How does a protein grip a surface where greasy side chains sit right beside charged ones? It has to cover the first kind without stranding the second away from water. That is the problem at this site on a response regulatory domain-containing protein from Azospirillum, a mostly helical patch that mixes phenylalanine, valine and leucine with glutamate and arginine. Our binder is a nanobody.

The target sequence: MADILVVDDDPVSLSIVTKILEKEGNTVTGCTDARVAIESLTFHEFDLLVTDLIMPEHDGFEVIQVAKNLRPDLRIIVLSGIDERVPPELTMQALTKLGVARMVRKPIKPTILASEVLAVLIAG

The starting nanobody: QLQLVESGGGLVQAGGSLRLSCTASGSTYAMGWFRQGPGKEREFVAYISYYTGETYYADSVKGRFTISRDNAKNTLYLQMNSLKSEDTAVYYCAALTYEEGWRLVWGKGTRVTVSS

In silico complex, binder last:
């Protein structure tokens, strides 16, 4: 049972992720805009941030940077699609430097997302 | 260095109203209100989104408090109506800023006392 912030600029993807996490008994706040997400992180405490990394107009790295500066203990999962410019293992190397715990590939498989969230919450 | 100055606190009877103000000395990325009651932890009260204009409130104040912002004056307001004794607290303005990294900056607070 956790308070989760989900950031994804695609409303359909956001809805899917939200429903999966709510079905597992979590309280979910969803944002489609990185700057709105940053405001939410400033004024509310969360147990977990789930964010899309590649958002053409709003950079997921900025959300992660604010989150780690304000909430060093906040756990972070990144949702990632296949990006031809960046190999998956190199992407995880960059995310590890930012303190990200996990990466989950799109398209989202409900059982995989649920198990990764549980693993991150238990490990903390 | 960013400074936040709150004003508008005071003693008021239950059912009364007060308006708090917070003026920022420089640019901010977000501003909101918190409060700390006697013997309690600091708790969120309200914020207004810079980007959408949407307002957010703690359940305990929803329908009674109204947050607003005057961009020209760089000032955040909290209109508090139908005040209750449980609203007694020091009210703090908080702002997100970037200088040598992302920081949450706090004002000194303004005391609100609601008497029966």
């Amino acid at each position: 049972m956790a308070d989760i912030l989900v950031v994804d600029d695609d409303p359909v993807s956001l809805s899917i992720v939200t429903k999966i996490l709510e079905k597992e008994g979590n309280t979910v706040t969803g944002c489609t805009d990185a700057r709105v997400a940053i405001e939410s992180l400033t004024f509310h405490e969360f147990d977990l941030l789930v964010t899309d990394l590649i958002m053409p107009e709003h950079d997921g790295f900025e959300v992660i940077q604010v989150a780690k500066n304000l909430r060093p203990d906040l756990r972070i999962i990144v949702l990632s699609g296949i990006d031809e410019r960046v190999p998956p293992e190199l992407t995880m190397q960059a995310l590890t430097k930012l303190g990200v715990a996990r990466m989950v590939r799109k398209p989202i498989k409900p059982t995989i997302l649920a198990s990764e969230v549980l693993a991150v919450l238990i490990a903390g | 260095q960013l400074q936040l100055v709150e004003s508008g606190g005071g003693l008021v009877q239950a059912g009364g109203s007060l308006r708090l103000s917070c003026t920022a000395s420089g640019s901010t990325y977000a501003m909101g209100w918190f409060r700390q009651g006697p013997g309690k932890e600091r708790e969120f009260v309200a914020y207004i989104s810079y980007y959408t204009g949407e307002t957010y409130y703690a359940d305990s104040v929803k329908g009674r408090f109204t947050i607003s912002r005057d961009n020209a004056k760089n000032t955040l307001y909290l209109q508090m109506n139908s005040l209750k004794s449980e609203d007694t607290a020091v009210y703090y303005c908080a702002a997100l800023t970037y200088e040598e990294g992302w920081r949450l900056v706090w004002g000194k607070g303004t005391r609100v006392t609601v008497s029966s």

Residues are numbered sequentially along each chain, not by an antibody scheme. Every structure and every shift in binding here comes from computation, not experiment.

At the start, binder residues A30, F34, F44 and Y47 gather around the target's F43. The binder's S49 and the backbone of its Y50 hydrogen-bond to target E39, while its L96 and W102 reach a second helix, which carries target V66, N69 and L70.

What happens with Y51V, which shrinks a binder tyrosine lying against target R35 and E39? The candidate scores above the start and becomes the best design so far. Valine touches target R35 and V36, and neither it nor binder Y47 now rests on E39. A compact hydrophobic group probably fits well against V36 and the carbon stem of R35.

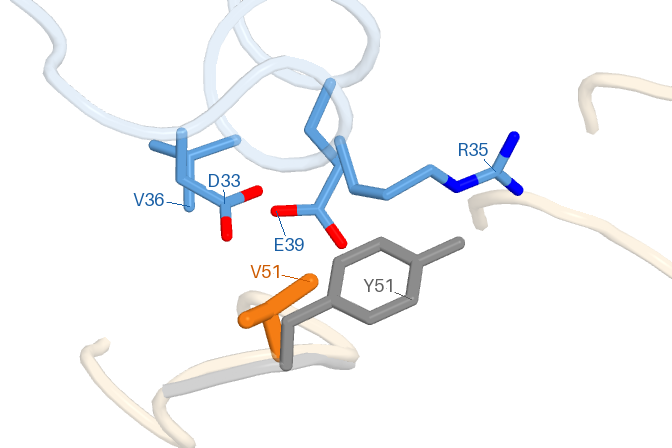
Y51V is shown with the old side chain in gray, the new one in orange, and target D33, R35, V36 and E39 in blue. These views use one predicted model apiece and draw its polar contacts as dashes; only those that persist from model to model count as bonds in the text.

That valine meets target R35 and V36, with acidic residues nearby, so how does a positive charge fare in V51R? It scores far below the best design so far. No reliable bound arrangement emerges, so we can only infer that a long cation is hard to house beside R35.

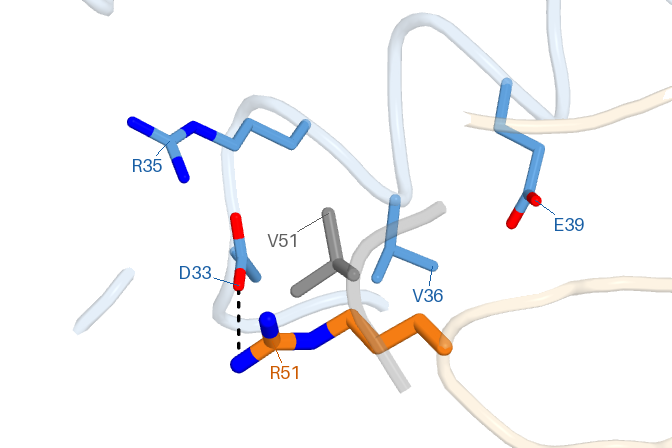
V51R is shown beside target D33, R35, V36 and E39.

Does Y98T matter, given that this binder tyrosine has no consistent contact with the target? The candidate scores above the best design so far, and T98 is carried forward with V51. Threonine makes no consistent contact either, so the contacts do not explain the gain.

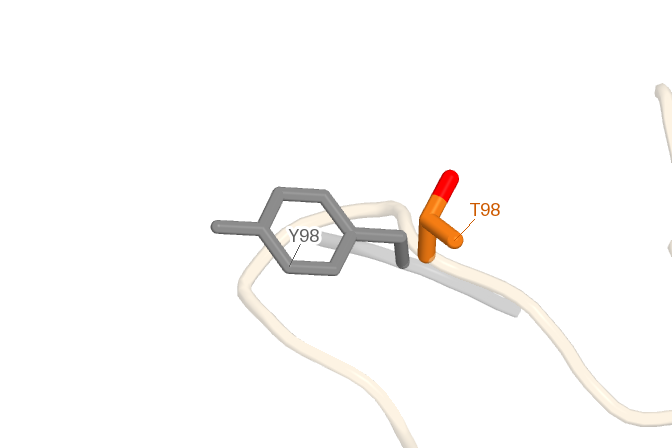
Y98T is shown with no target residue near enough to draw.

What about V51Q, which puts a neutral amide where valine touches target R35 and V36? This one scores far below the best design so far. Glutamine keeps both neighbors and adds packing and a backbone hydrogen bond with target E39, while binder W102 gains target I38 and loses N69. The added contacts may not repay the cost of holding a flexible, polar chain against a hydrophobic spot.

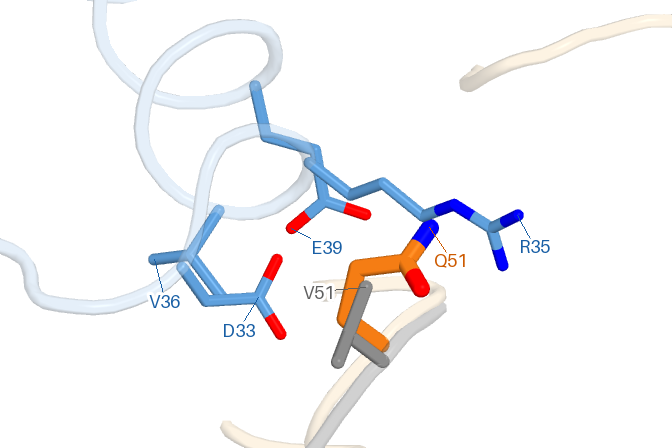
V51Q appears with target D33, R35, V36 and E39.

Binder Y47 lies against target F43 and H44; what follows when Y47V trades its ring for a small branched group? The score falls far below that of the best design so far, and the binder cannot be placed with confidence. A broad aromatic face plausibly reaches the two target rings in a way that valine cannot.

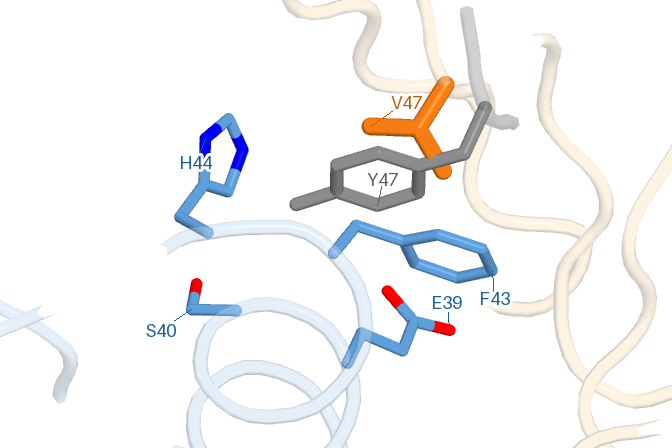
Y47V is drawn near target E39, S40, F43 and H44.

How does the second helix respond to W102T, at a binder tryptophan that now spans target E62, Q65, V66 and N69? The candidate scores far below the best design so far. Threonine touches only V66. The likely reason is reach: an indole can lie across neighboring turns of a helix, covering the carbon portions of even polar side chains.

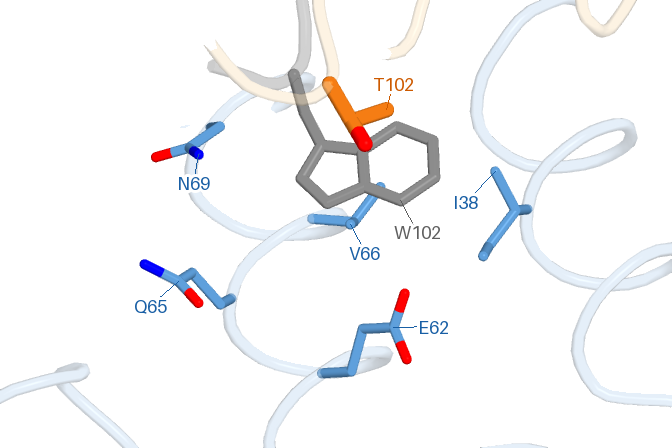
W102T is shown with target I38, E62, Q65, V66 and N69.

The methyl group of binder A30 sits by target F43, so what does A30F do by offering a ring there? It scores far below the best design so far and yields no trustworthy model of the complex. Aromatic rings often pair well, but binder F34, F44 and Y47 already surround this one, and there may be no room for another.

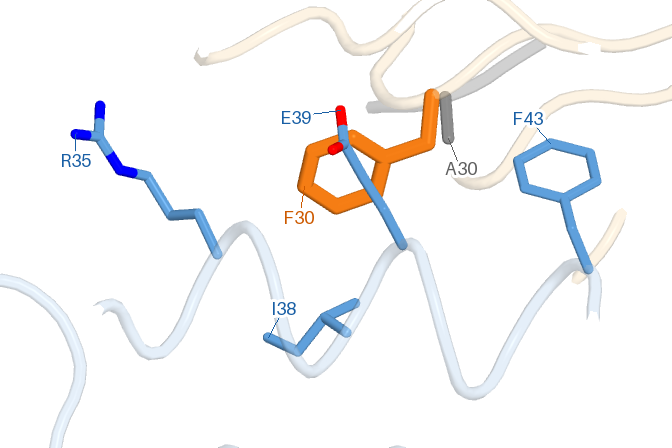
A30F appears among target R35, I38, E39 and F43.

Binder S49 hydrogen-bonds to target E39; what comes of exchanging one donor for another with S49N? Asparagine scores far below the best design so far, with no dependable structure to inspect. Hydrogen bonds are sensitive to distance and angle, and the longer amide probably cannot meet the carboxylate as the short hydroxyl does.

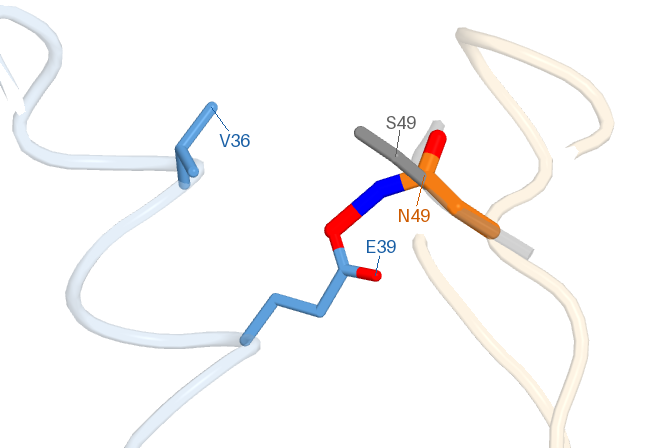
S49N is drawn beside target V36 and E39.

What if the binder residue touching target R35 and V36 stays hydrophobic but grows by one carbon, as in V51L? The result scores far below the best design so far. Leucine keeps both contacts and reaches target D33, while binder W102 loses target Q65 and N69. Its different shape may shift the binder enough to loosen the other side of the interface.

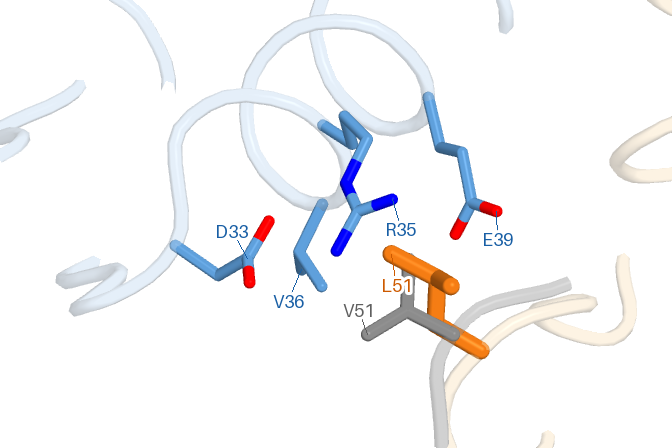
V51L is shown against target D33, R35, V36 and E39.

Binder Y50 hydrogen-bonds to target E39 through its backbone, so what should we expect from Y50R? This candidate scores above the best design so far and takes its place, adding R50 to V51 and T98. The backbone bond persists and no new contact appears. Longer-range attraction between arginine and the acidic E39 could contribute, though no salt bridge is seen.

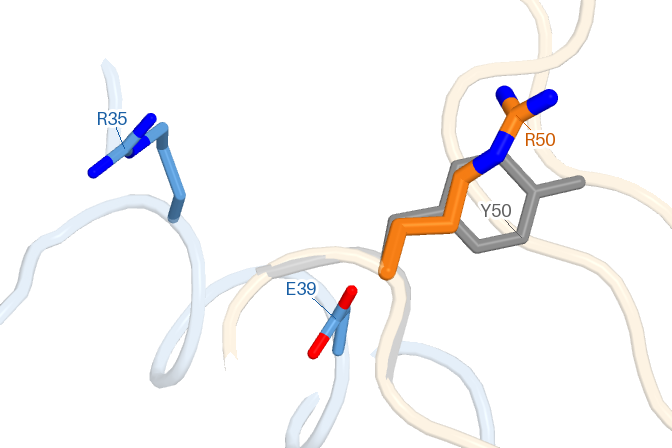
Y50R appears with target R35 and E39.

What does a hydroxyl do in A30S, where the binder's alanine touches target F43? The candidate scores far below the best design so far. Serine keeps F43 and both touches and hydrogen-bonds to target E39. Elsewhere, binder Y29 moves from target I38 to E39, binder L104 gains target T42, and binder L96 and W102 lose target L70 and N69, respectively. The new bond seems to come at the price of disturbed packing.

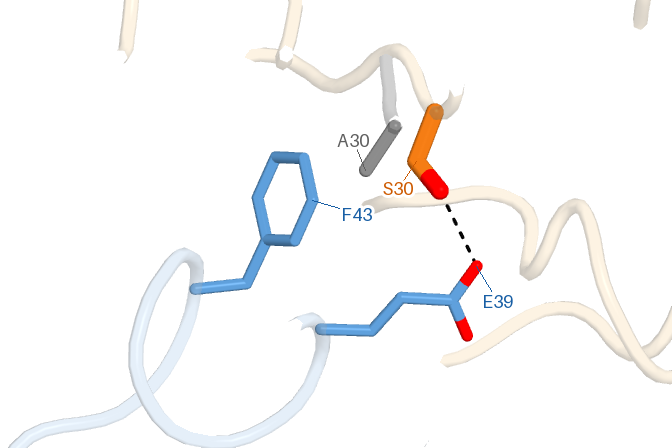
A30S is drawn next to target E39 and F43.

Binder G32 only grazes target F43; how does G32F fare with a full ring in that place? It scores far below the best design so far, and the prediction settles on no convincing complex. Glycine may be leaving space that the target ring or neighboring binder side chains need.

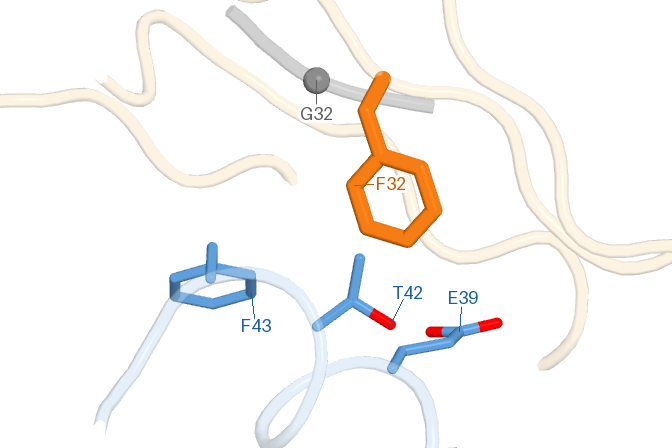
G32F is shown near target E39, T42 and F43.

With R50 now in the binder, how does V51L behave at the valine that touches target R35 and V36? Again it scores far below the best design so far. Leucine contacts target D33, R35 and V36, this time with a backbone hydrogen bond to E39, and binder W102 again loses target N69. That recurring loss supports the idea that leucine alters how the binder sits.

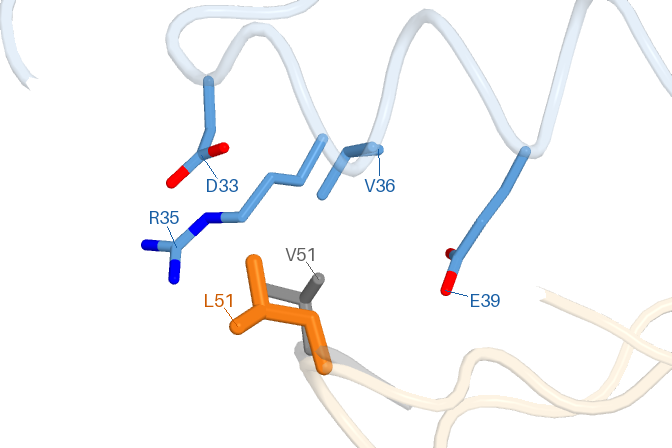
V51L is drawn with target D33, R35, V36 and E39.

And what of V51D, a short, negative side chain in place of the valine beside target R35 and V36? Aspartate scores far below the best design so far, and its binding geometry is left uncertain. It could in principle pair with R35, but target D33 and E39 may repel it, and burying a charge against V36 would be costly.

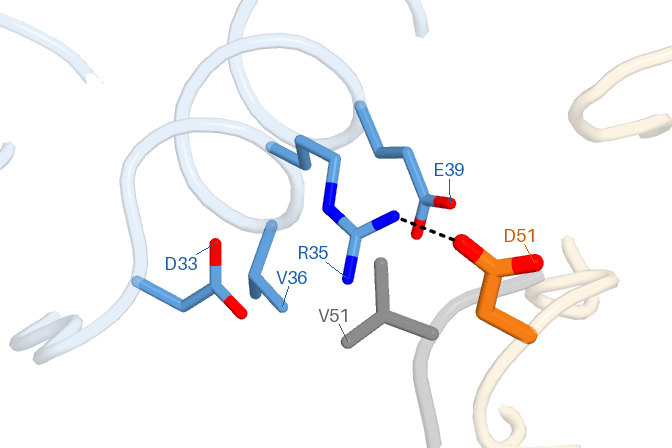
V51D appears beside target D33, R35, V36 and E39.

What does the modest step G32S do at the binder glycine that just brushes target F43? The score lands far below that of the best design so far. Serine makes fuller contact with F43, but binder W102 loses target N69. Even a small side chain here may be enough to change how the two surfaces meet.

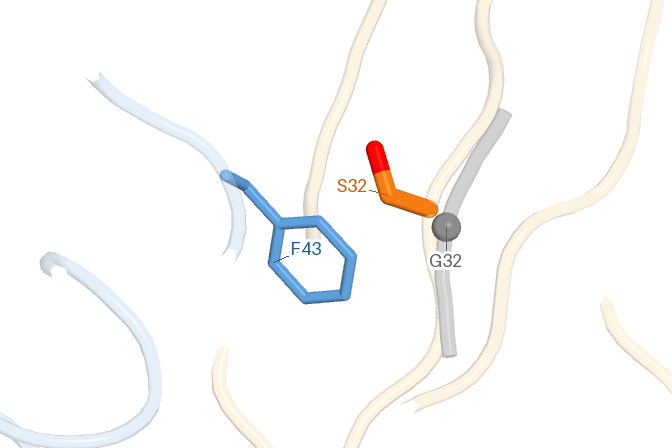
G32S is shown with target F43.

Binder Y29 now rests on target R35 and I38, so how does the aliphatic replacement Y29I compare? It scores below the best design so far, though not by a large margin. Isoleucine loses R35 and only skims target I38 and E39. The longer, flatter tyrosine probably covers this stretch of helix more fully.

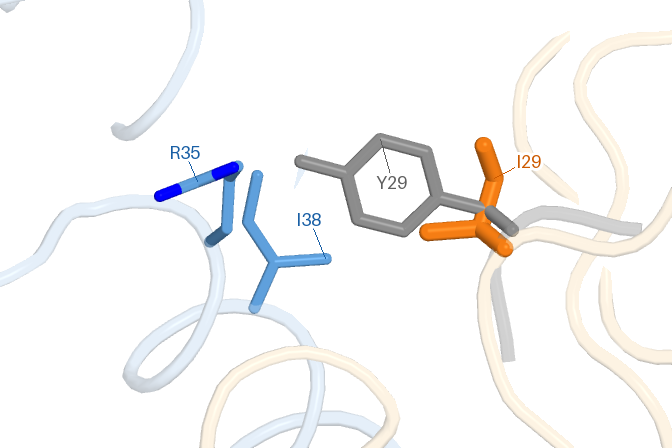
Y29I is drawn beside target R35 and I38.

What happens when G32Y puts a hydroxyl-bearing ring where the binder's glycine scarcely meets target F43? This candidate scores far below the best design so far and has no reliable placement on the target. Taken with phenylalanine and serine, it suggests that space matters more than polarity at this position.

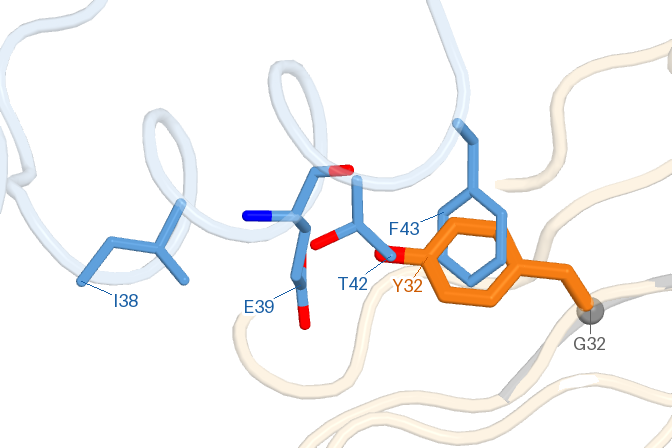
G32Y is laid onto the earlier design's pose, with target I38, E39, T42 and F43.

Binder L96 lies against target L70; what is the effect of L96Q, similar in size but polar? Glutamine scores far below the best design so far, leaving no credible complex to examine. Two leucines can shed water and pack together cheaply, whereas an amide would probably give up its water without finding a hydrogen-bond partner.

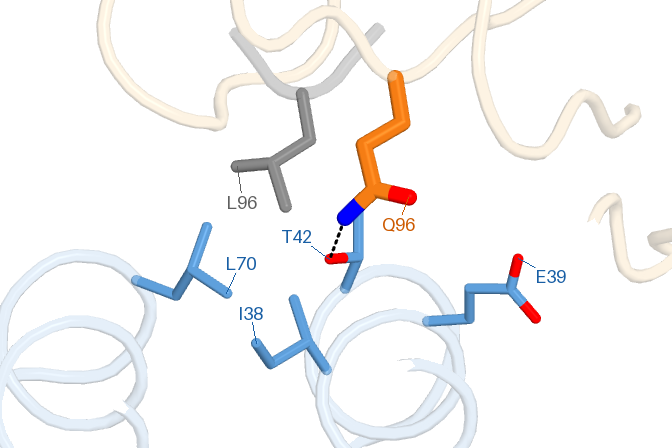
L96Q appears among target I38, E39, T42 and L70.

The best design overall is Y51V+Y98T+Y50R. It scores far above the start, although its predicted interface carries only moderate confidence.

Its sequence: QLQLVESGGGLVQAGGSLRLSCTASGSTYAMGWFRQGPGKEREFVAYISRVTGETYYADSVKGRFTISRDNAKNTLYLQMNSLKSEDTAVYYCAALTTEEGWRLVWGKGTRVTVSS

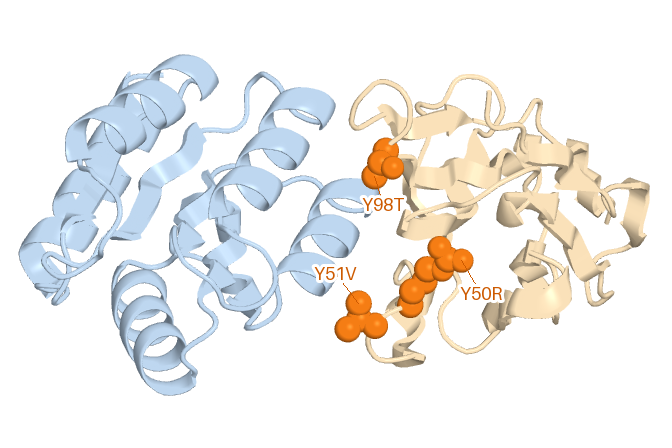
The whole final complex shows the target in pale blue, the binder in pale orange, and the side chains that differ from the start as orange spheres.

So what does this target want from a binder? Around target F43 and H44, the predictions favor an aromatic enclosure with room inside: binder Y47, alongside the unvaried F34 and F44, with alanine at 30 and glycine at 32. For target E39 they favor the short hydroxyl of binder S49 and a backbone hydrogen bond from position 50, where arginine is preferred to tyrosine. Along the same helix, compact, beta-branched binder V51 suits target R35 and V36, and the ring of binder Y29 suits target R35 and I38. On the second helix, they favor hydrophobic binder L96 against target L70 and broad binder W102 across target E62, Q65, V66 and N69. Threonine is preferred to tyrosine at binder position 98, for reasons the contacts leave open.

The predictions argue against enlarging binder positions 30, 32 or 49, removing the rings at 29, 47 or 102, putting a polar amide at 96, or giving 51 a longer or charged side chain. They also warn against chasing an extra contact or hydrogen bond when it costs packing elsewhere on the interface.